The target is a YraN family protein from Paenibacillus, or possibly one domain of it.

Target sequence: MTKSRKAAGTEGERLAQEHLALYGYEILDVNWRCKAGELDIVAKKDGTLIFVEVRARTASSMHAFGAPQESVDYRKRMKLRRLAEIYLLQTGRSGVPVRFDVIAVTLASIGGASDIRHIQNAL

Starting binder sequence: EEEEEEAAEAAAAFDFEDEDDAFDYFLLFFIDILRALQRRSRENGAAAEAYAEALRLFRAFIFDDDGEEDMLEILFKLMAIFRRANQ

Computed backbone of the complex, before any changes:
């Protein structure tokens, strides 16, 4: 992974966290990792645990290809569900309602986000 | 018979290059055993002790950063725990 792609991903995750906080989500974990993979953001709102996948692109990349597909493919969905199960076991939160969201961030060339789309129940 | 031969050929072609798939299937199995033990733990103390032991094994496995543990060794430990709970 190149340094510019890693930096864009990190900035996208920061902006997604700011978005969630602005809209009343309590952020429980960020970049939660285990041997099975990682969860970008784990948040809570109204008694629901929300697992958020962050997708970031630059405006130039979106300009060349149009708006990105905001759905999550089948293999990624299965992996996210397994990771969520591990999280629930580790934190003792079995039985808590869960939701999977996607936040798509378009990064502005001068910094910050030119667009943020929060897709709830994206799985 | 043709389906069995195709499955046998697919299994023979399935090798260590698909380590991520093998890990995923092992993880699903591990979680299924944990769920079974957790449910039974409400019914008897042996199952409760087995669940606690299996959960400790799972946490040590899944959060071990070096990843050096042999999945087969872990499977043997898990199955021994599960068998004790069924006695």
């Amino acid at each position: 992974m190149t340094k510019s792609r890693k930096a864009a991903g990190t900035e996208g995750e920061r902006l997604a966290q700011e978005h969630l906080a602005l809209y009343g989500y309590e952020i429980l974990d960020v970049n939660w990792r285990c041997k099975a993979g990682e969860l970008d953001i784990v948040a809570k709102k109204d008694g629901t645990l929300i697992f958020v996948e962050v997708r970031a692109r630059t405006a130039s990349s979106m300009h060349a290809f149009g708006a990105p597909q905001e759905s999550v493919d089948y293999r990624k969905r299965m992996k996210l569900r397994r990771l969520a199960e591990i999280y629930l076991l580790q934190t003792g939160r079995s039985g808590v309602p869960v939701r999977f969201d996607v936040i798509a961030v378009t990064l502005a060339s001068i910094g910050g986000a030119s667009d943020i789309r929060h897709i709830q129940n994206a799985l | 018979e043709e389906e069995e031969e195709e499955a046998a050929e697919a299994a023979a072609a399935f090798d260590f290059e698909d380590e991520d798939d093998a890990f995923d299937y092992f993880l699903l199995f591990f979680i299924d055993i944990l769920r079974a033990l957790q449910r039974r733990s409400r019914e008897n103390g042996a199952a409760a002790e087995a669940y606690a032991e299996a959960l400790r094994l799972f946490r040590a496995f899944i959060f071990d950063d070096d990843g050096e543990e042999d999945m087969l060794e872990i499977l043997f430990k898990l199955m021994a725990i599960f068998r004790r709970a069924n006695q």

Every structure and binding outcome here is a computational prediction, not a measurement.

Problem: Does giving the binder methionine, histidine, valine and glutamate in place of Phe58, Phe61, Ile62 and Asp64, respectively, enhance predicted binding?

Solution: No, predicted binding falls sharply, with no reliable pose. In the starting design, our first incumbent, helix 3 residues Phe58 and Ile62 rest against target Ile86, while Phe61 lies along target Lys35. Smaller side chains may leave these surfaces poorly covered.

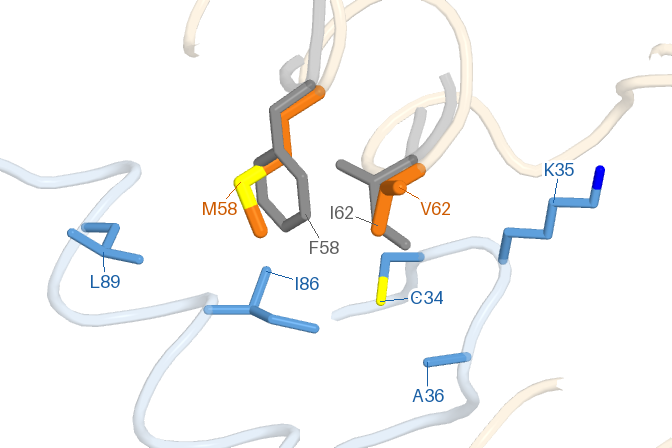
Val62 and Met58 near target Cys34, Lys35 and Ile86, with old side chains gray, new ones orange and target residues blue. These views use one predicted model apiece and draw its polar contacts as dashes; a bond that most other predictions lack is treated as absent in the text.

Problem: Could glutamate in place of Asp24, phenylalanine in place of Leu34 and glycine in place of Phe63 loosen the binder's predicted grip?

Solution: Yes, the modelled grip loosens greatly and the pose becomes uncertain. The incumbent's Phe63 covers target Trp32, Cys34 and Gln90. Glycine has no side chain to offer them, making it a plausible but unproven culprit.

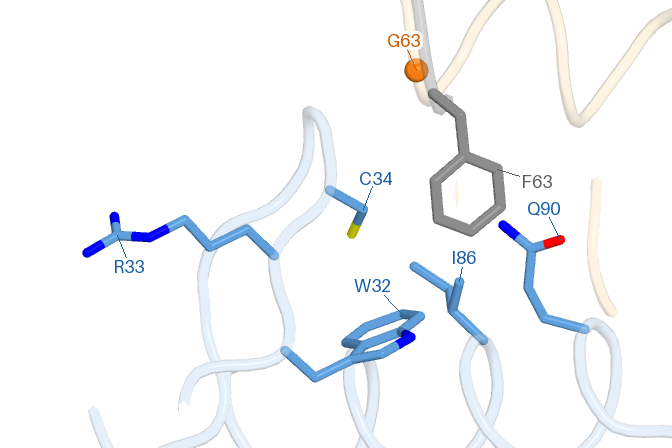
Glycine in place of Phe63, near target Trp32, Cys34 and Gln90.

Problem: Should phenylalanine, lysine, glutamate and leucine in place of Leu27, Tyr51, Arg59 and Phe61 be avoided?

Solution: Yes, predicted binding drops steeply, and no dependable pose emerges. The incumbent's Leu27, on helix 2, nestles against target Arg82 and Ile86, where a ring might be too bulky. Its Arg59 hydrogen bond to target Gln90 and Phe61 packing on target Lys35 are also at stake.

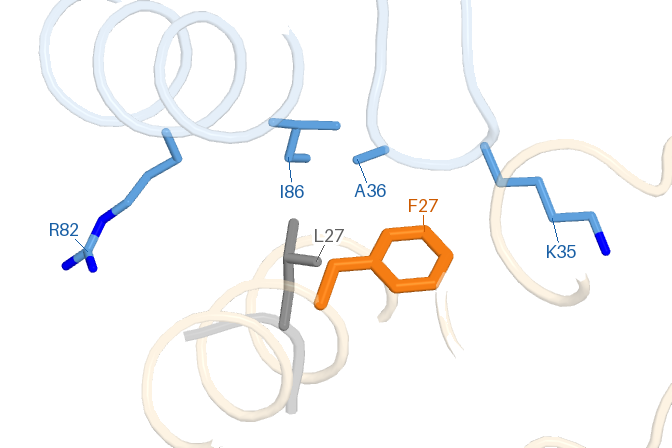
Phenylalanine in place of Leu27, near target Arg82 and Ile86.

Problem: Is the mutant with tyrosine in place of Asp24 expected to bind worse than the incumbent?

Solution: Yes, it is predicted to bind worse, and its placement is uncertain. Binder Asp24 forms a salt bridge with target Arg82, a charge pairing that bulky, neutral tyrosine cannot reproduce.

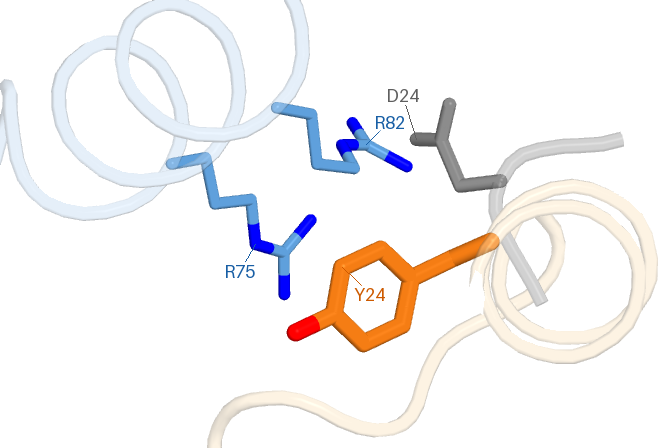
Tyrosine in place of Asp24, near target Arg75 and Arg82.

Problem: With glutamate in place of Leu27, is predicted binding stronger or weaker?

Solution: Much weaker in the model, with no trustworthy pose. An acid near target Arg82 sounds attractive, but binder Leu27 also covers target Ile86. Burying a charge against that hydrocarbon probably costs too much.

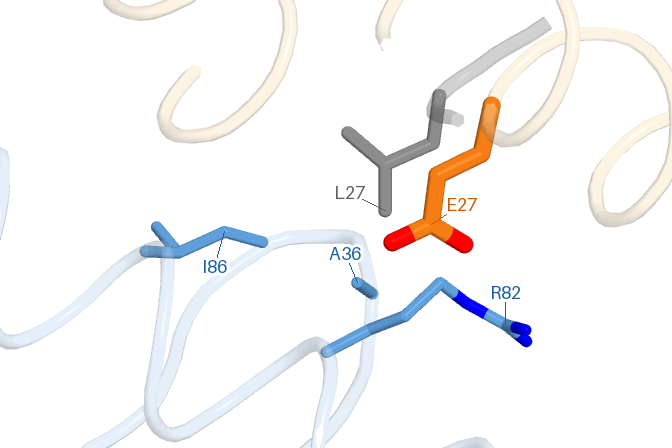
Glutamate in place of Leu27, near target Arg82 and Ile86.

Problem: Are leucine, isoleucine, tyrosine and glutamate in place of Gln38, Arg59, Phe61 and Phe63 favourable or unfavourable for predicted binding?

Solution: Highly unfavourable, the prediction says, and the binder finds no convincing position. Isoleucine's side chain cannot hydrogen-bond to target Gln90, and glutamate puts a charge where a ring met target Trp32 and Cys34. Either could contribute.

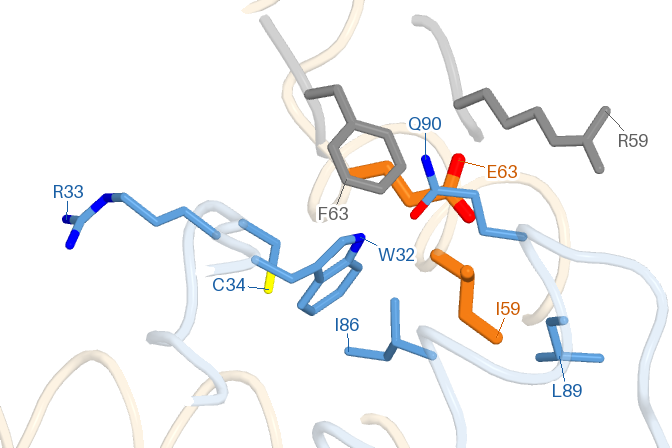
Glu63 and Ile59 near target Trp32, Cys34 and Gln90.

Problem: Does the mutant with glutamate in place of Asp21, serine in place of Arg59 and aspartate in place of Arg84 enhance predicted binding?

Solution: Yes, predicted binding improves, and this becomes the incumbent. Binder Ser59 keeps the hydrogen bond to target Gln90 with a shorter, uncharged side chain. Binder position 21 loses its salt bridge to target Arg75, and position 84, on helix 4, has no lasting contact either way. The contacts don't explain the gain.

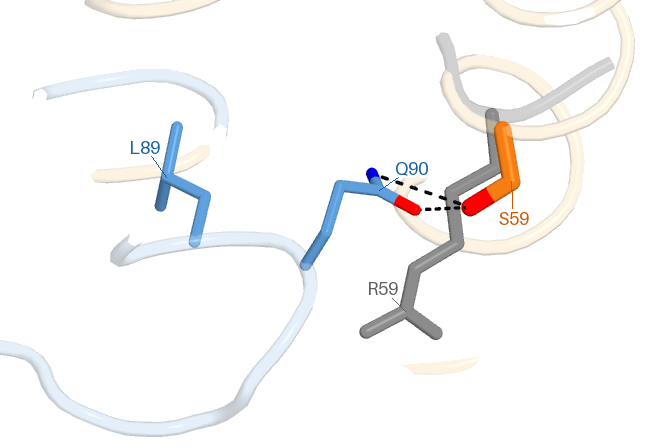
Serine in place of Arg59, near target Leu89 and Gln90.

Problem: Could lysine, phenylalanine, tyrosine and lysine in place of Leu34, Arg35, Phe58 and Asp64 cost the binder some predicted grip?

Solution: Yes, a great deal of modelled grip goes, along with any reliable pose. The incumbent's Arg35 pairs with target Glu85, hydrogen-bonds to target Ser94 and leans on target Leu89. Phenylalanine cannot replace those polar links, and the added lysines may suit this lysine- and arginine-rich site poorly.

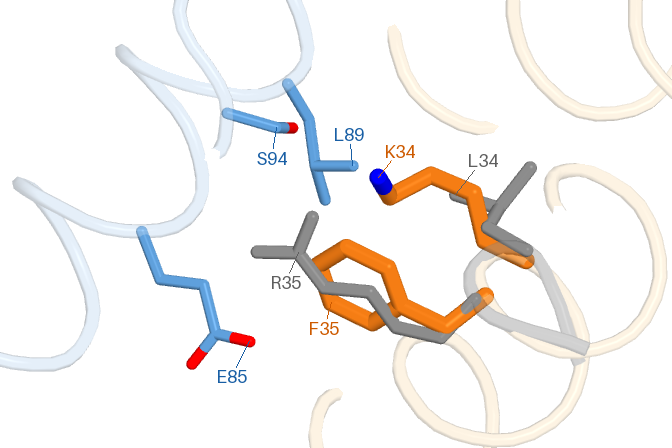
Phe35 and Lys34, overlaid on the earlier pose, near target Glu85, Leu89 and Ser94.

Problem: Should threonine in place of Gly67 be avoided?

Solution: Not necessarily; it is predicted to be neutral, and the incumbent stays. This binder loop position only grazes target Lys35 as glycine and makes no lasting contact as threonine. Binder Leu55 picks up target Leu89 without evident benefit.

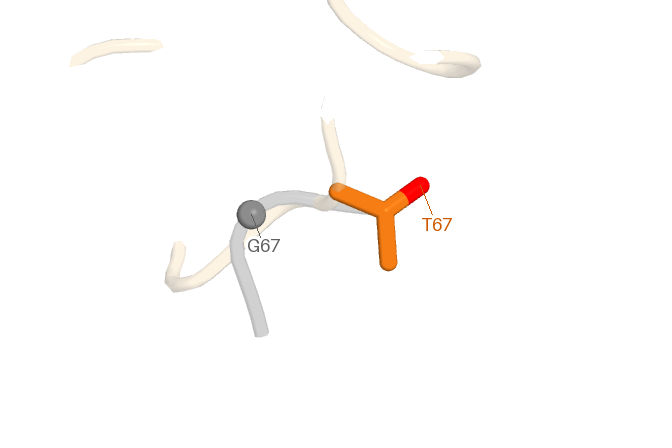
Threonine in place of Gly67, with the old binder overlaid on the new pose and no target residue nearby.

Problem: Is the mutant with histidine in place of Phe61 expected to bind worse than the incumbent?

Solution: Yes, its predicted binding is worse. Phenylalanine lies against target Lys35, whose long hydrocarbon stem suits a nonpolar ring, whereas the smaller, more polar histidine merely brushes it here. Binder Ile62 also loses target Ile86, suggesting that the disturbance spreads.

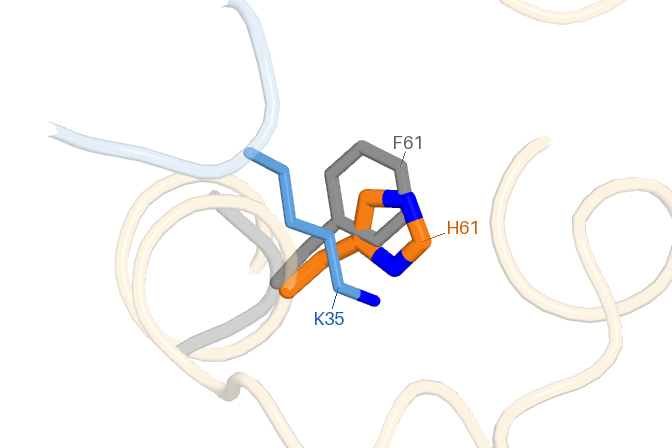
Histidine in place of Phe61, beside target Lys35.

Problem: With proline, leucine and alanine in place of Leu28, Ile62 and Lys77, is predicted binding stronger or weaker?

Solution: Weaker, according to the model. Binder Pro28 gains contact with target Arg82, and Leu62 keeps target Cys34 and a backbone hydrogen bond to target Lys35. But binder positions 58 and 62 both lose target Ile86, which may explain the drop. Position 77 makes no steady contact, and no substitution can be singled out.

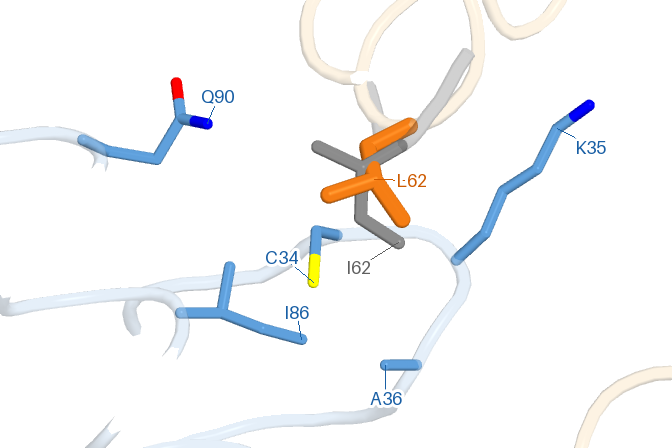
Leucine in place of Ile62, near target Cys34, Lys35 and Ile86.

Problem: Are proline, glutamate, isoleucine and phenylalanine in place of Phe16, Asp24, Arg35 and Gly67 favourable or unfavourable for predicted binding?

Solution: Unfavourable in the prediction. Binder Glu24 gains a salt bridge to target Arg82, but Ile35 keeps none of arginine's contacts with target Glu85, Leu89 and Ser94, and binder Phe61 leaves target Lys35. The changed loop residues make little contact. Leaving target Glu85 without its partner may matter.

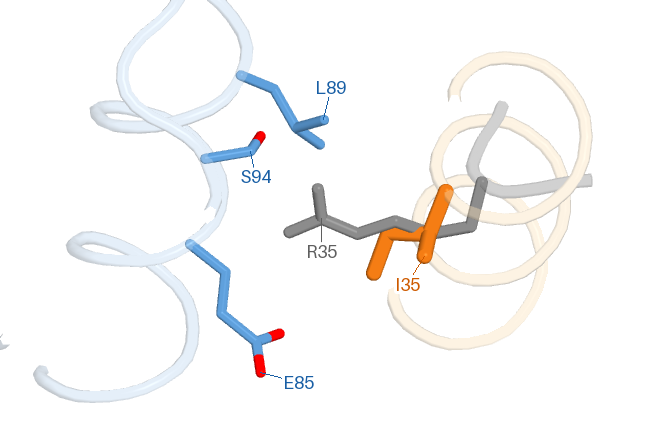
Isoleucine in place of Arg35, near target Glu85, Leu89 and Ser94.

Problem: Does the mutant with arginine, proline, lysine and isoleucine in place of Glu2, Leu28, Ile31 and Arg35 enhance predicted binding?

Solution: Yes, predicted binding rises, making this the incumbent. Binder Lys31 takes over the salt bridge to target Glu85, while its stem and binder Ile35 both meet target Leu89. Moving the charge one helical turn may be why Ile35 is tolerated this time. Binder Leu34 also settles against target Leu89, and Gln38 hydrogen-bonds to the backbone of target Gly92, though Phe61 loses target Lys35. Arg2 and Pro28 carry forward without steady contacts.

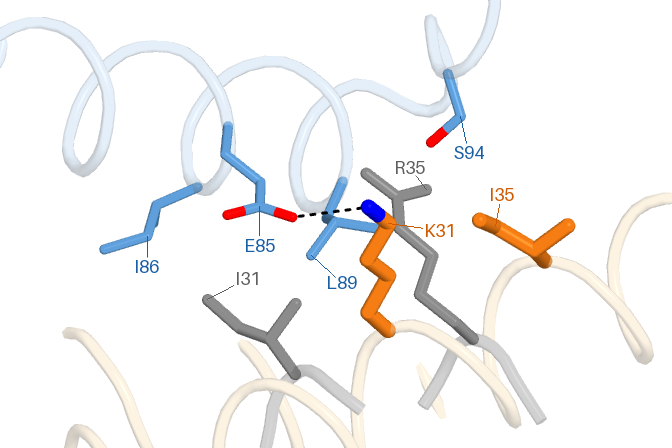
Lys31 and Ile35 near target Glu85, Leu89 and Ser94.

Problem: Could methionine in place of Ile62 loosen the binder's predicted grip?

Solution: No, the modelled grip is about the same, so isoleucine stays. Methionine keeps target Cys34, Ile86 and the backbone bond to Lys35, but gives up target Trp32 and Gln90. Binder Asp20 gains a salt bridge to target Arg82 and Leu27 reaches target Glu85, perhaps balancing the losses.

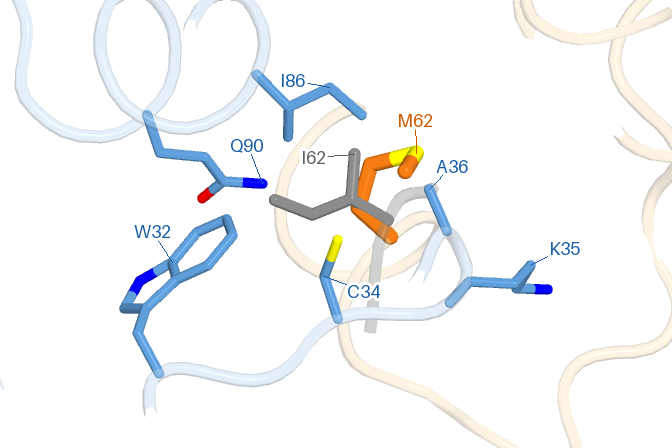
Methionine in place of Ile62, near target Trp32, Cys34, Ile86 and Gln90.

Problem: Should leucine in place of Ile62, on its own, be avoided?

Solution: No, it boosts predicted binding and joins the incumbent. Leucine brings the same gains at binder Asp20 and Leu27 as methionine, but also retains target Gln90. That apparently outweighs losing target Trp32 and the contact between binder Phe58 and target Ile86. Leu62 itself holds target Ile86 here, unlike in its earlier appearance, so its benefit probably depends on the surrounding sequence.

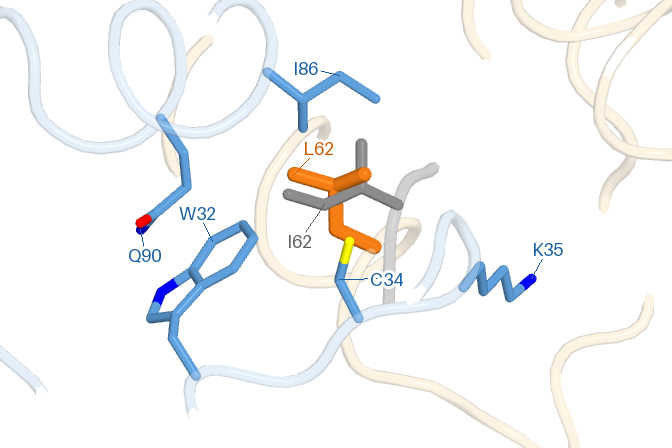
Leucine in place of Ile62, near target Cys34, Ile86 and Gln90.

Problem: Is the mutant with valine, methionine and proline in place of Lys31, Leu55 and Asp65 expected to bind worse than the incumbent?

Solution: Yes, it is predicted to bind far worse. Binder Val31 still touches target Glu85 but cannot pair with its charge, and loses target Leu89. Binder Asp20 lets go of target Arg82, while Met55 adds target Leu89 and Pro65 makes no steady contact. The broken salt bridges are a likely cause.

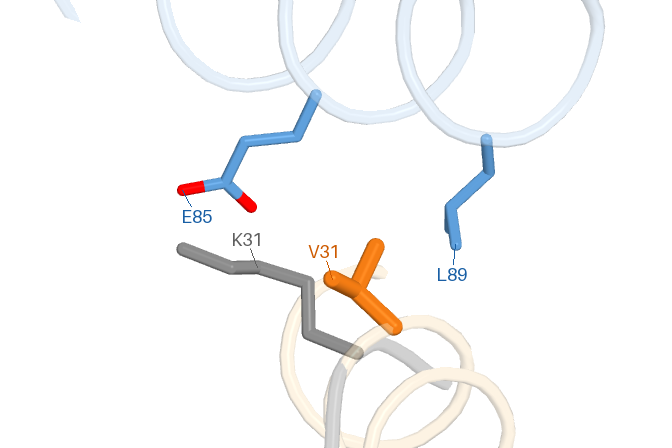
Valine in place of Lys31, near target Glu85 and Leu89, with the old binder overlaid on the new pose.

Problem: With alanine, glutamate, glutamate and histidine in place of Glu19, Asp20, Asp24 and Phe61, is predicted binding stronger or weaker?

Solution: Much weaker in the model. Both new glutamates pair with target Arg82, but binder position 20 loses target Lys79. His61 does lie against target Lys35 this time, yet binder Phe23, Leu27 and Leu34 lose target Lys35, Glu85 and Leu89, respectively. The longer acids may shift helix 2, though the other substitutions could share responsibility.

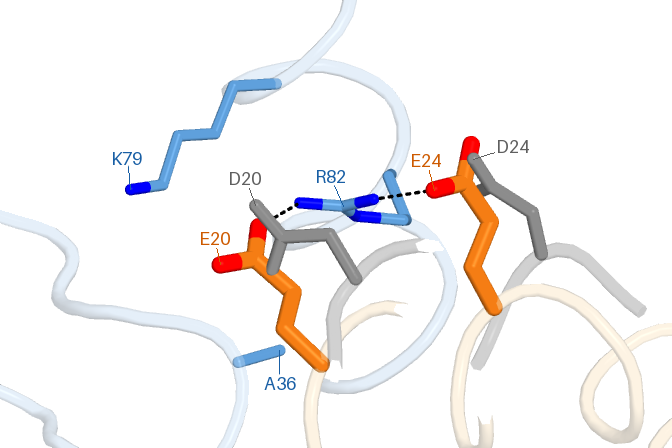
Glu20 and Glu24 near target Lys79 and Arg82, with the old binder overlaid on the new pose.

Problem: Are tyrosine, glutamine and leucine in place of Arg40, Glu43 and Phe82 favourable or unfavourable for predicted binding?

Solution: Neither; they look neutral in the model, and the incumbent stays. None of these binder positions steadily touches the target, before or after. Some packing against target Leu89, Gln90 and Gly92 disappears elsewhere, at no clear cost.

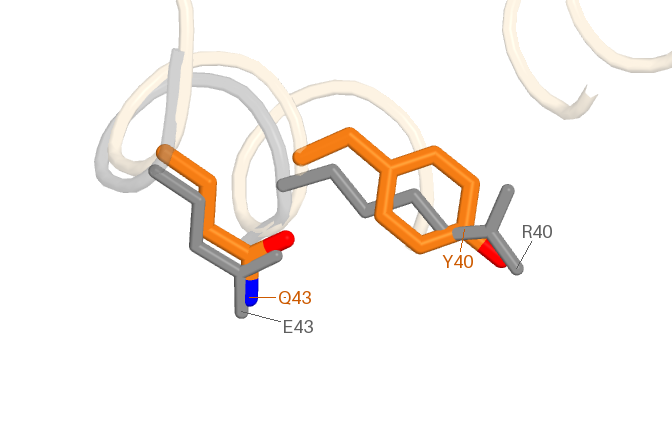
Tyr40 and Gln43, with no target residue nearby.

The best design carries Arg2, Glu21, Pro28, Lys31, Ile35, Ser59, Leu62 and Asp84. It has a confidently modelled interface and is predicted to bind far better than the start.

Final binder sequence: EREEEEAAEAAAAFDFEDEDEAFDYFLPFFKDILIALQRRSRENGAAAEAYAEALRLFSAFLFDDDGEEDMLEILFKLMAIFRDANQ

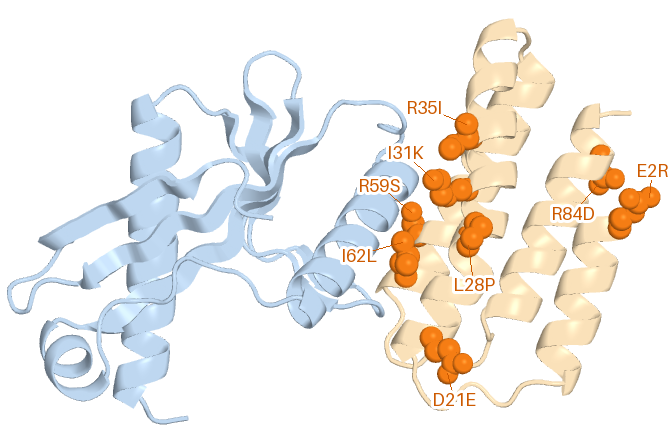
The final complex, with the target pale blue, the binder pale orange and side chains that differ from the start as orange spheres.

On binder helix 2, the predictions favor matched charges around a hydrophobic middle. Asp20 and Asp24 pair with target Arg82, and Asp20 also with target Lys79. Binder Phe23 and Leu27 cover target Ile86. A positive residue should meet target Glu85, preferably binder Lys31, with nonpolar Leu34 and Ile35 against target Leu89.

On helix 3, they favor binder Phe61 along target Lys35, Leu62 against target Cys34 and Ile86 with its backbone bonded to Lys35, and Phe63 over target Trp32. Binder Phe58 and the small hydrogen-bonding Ser59 meet target Gln90.

The clearest substitutions to avoid are glutamate at binder position 27, tyrosine at 24 and histidine at 61. Removing the Phe63 ring or leaving target Glu85 unpaired also looks costly in the predictions, though both were tried only alongside other changes.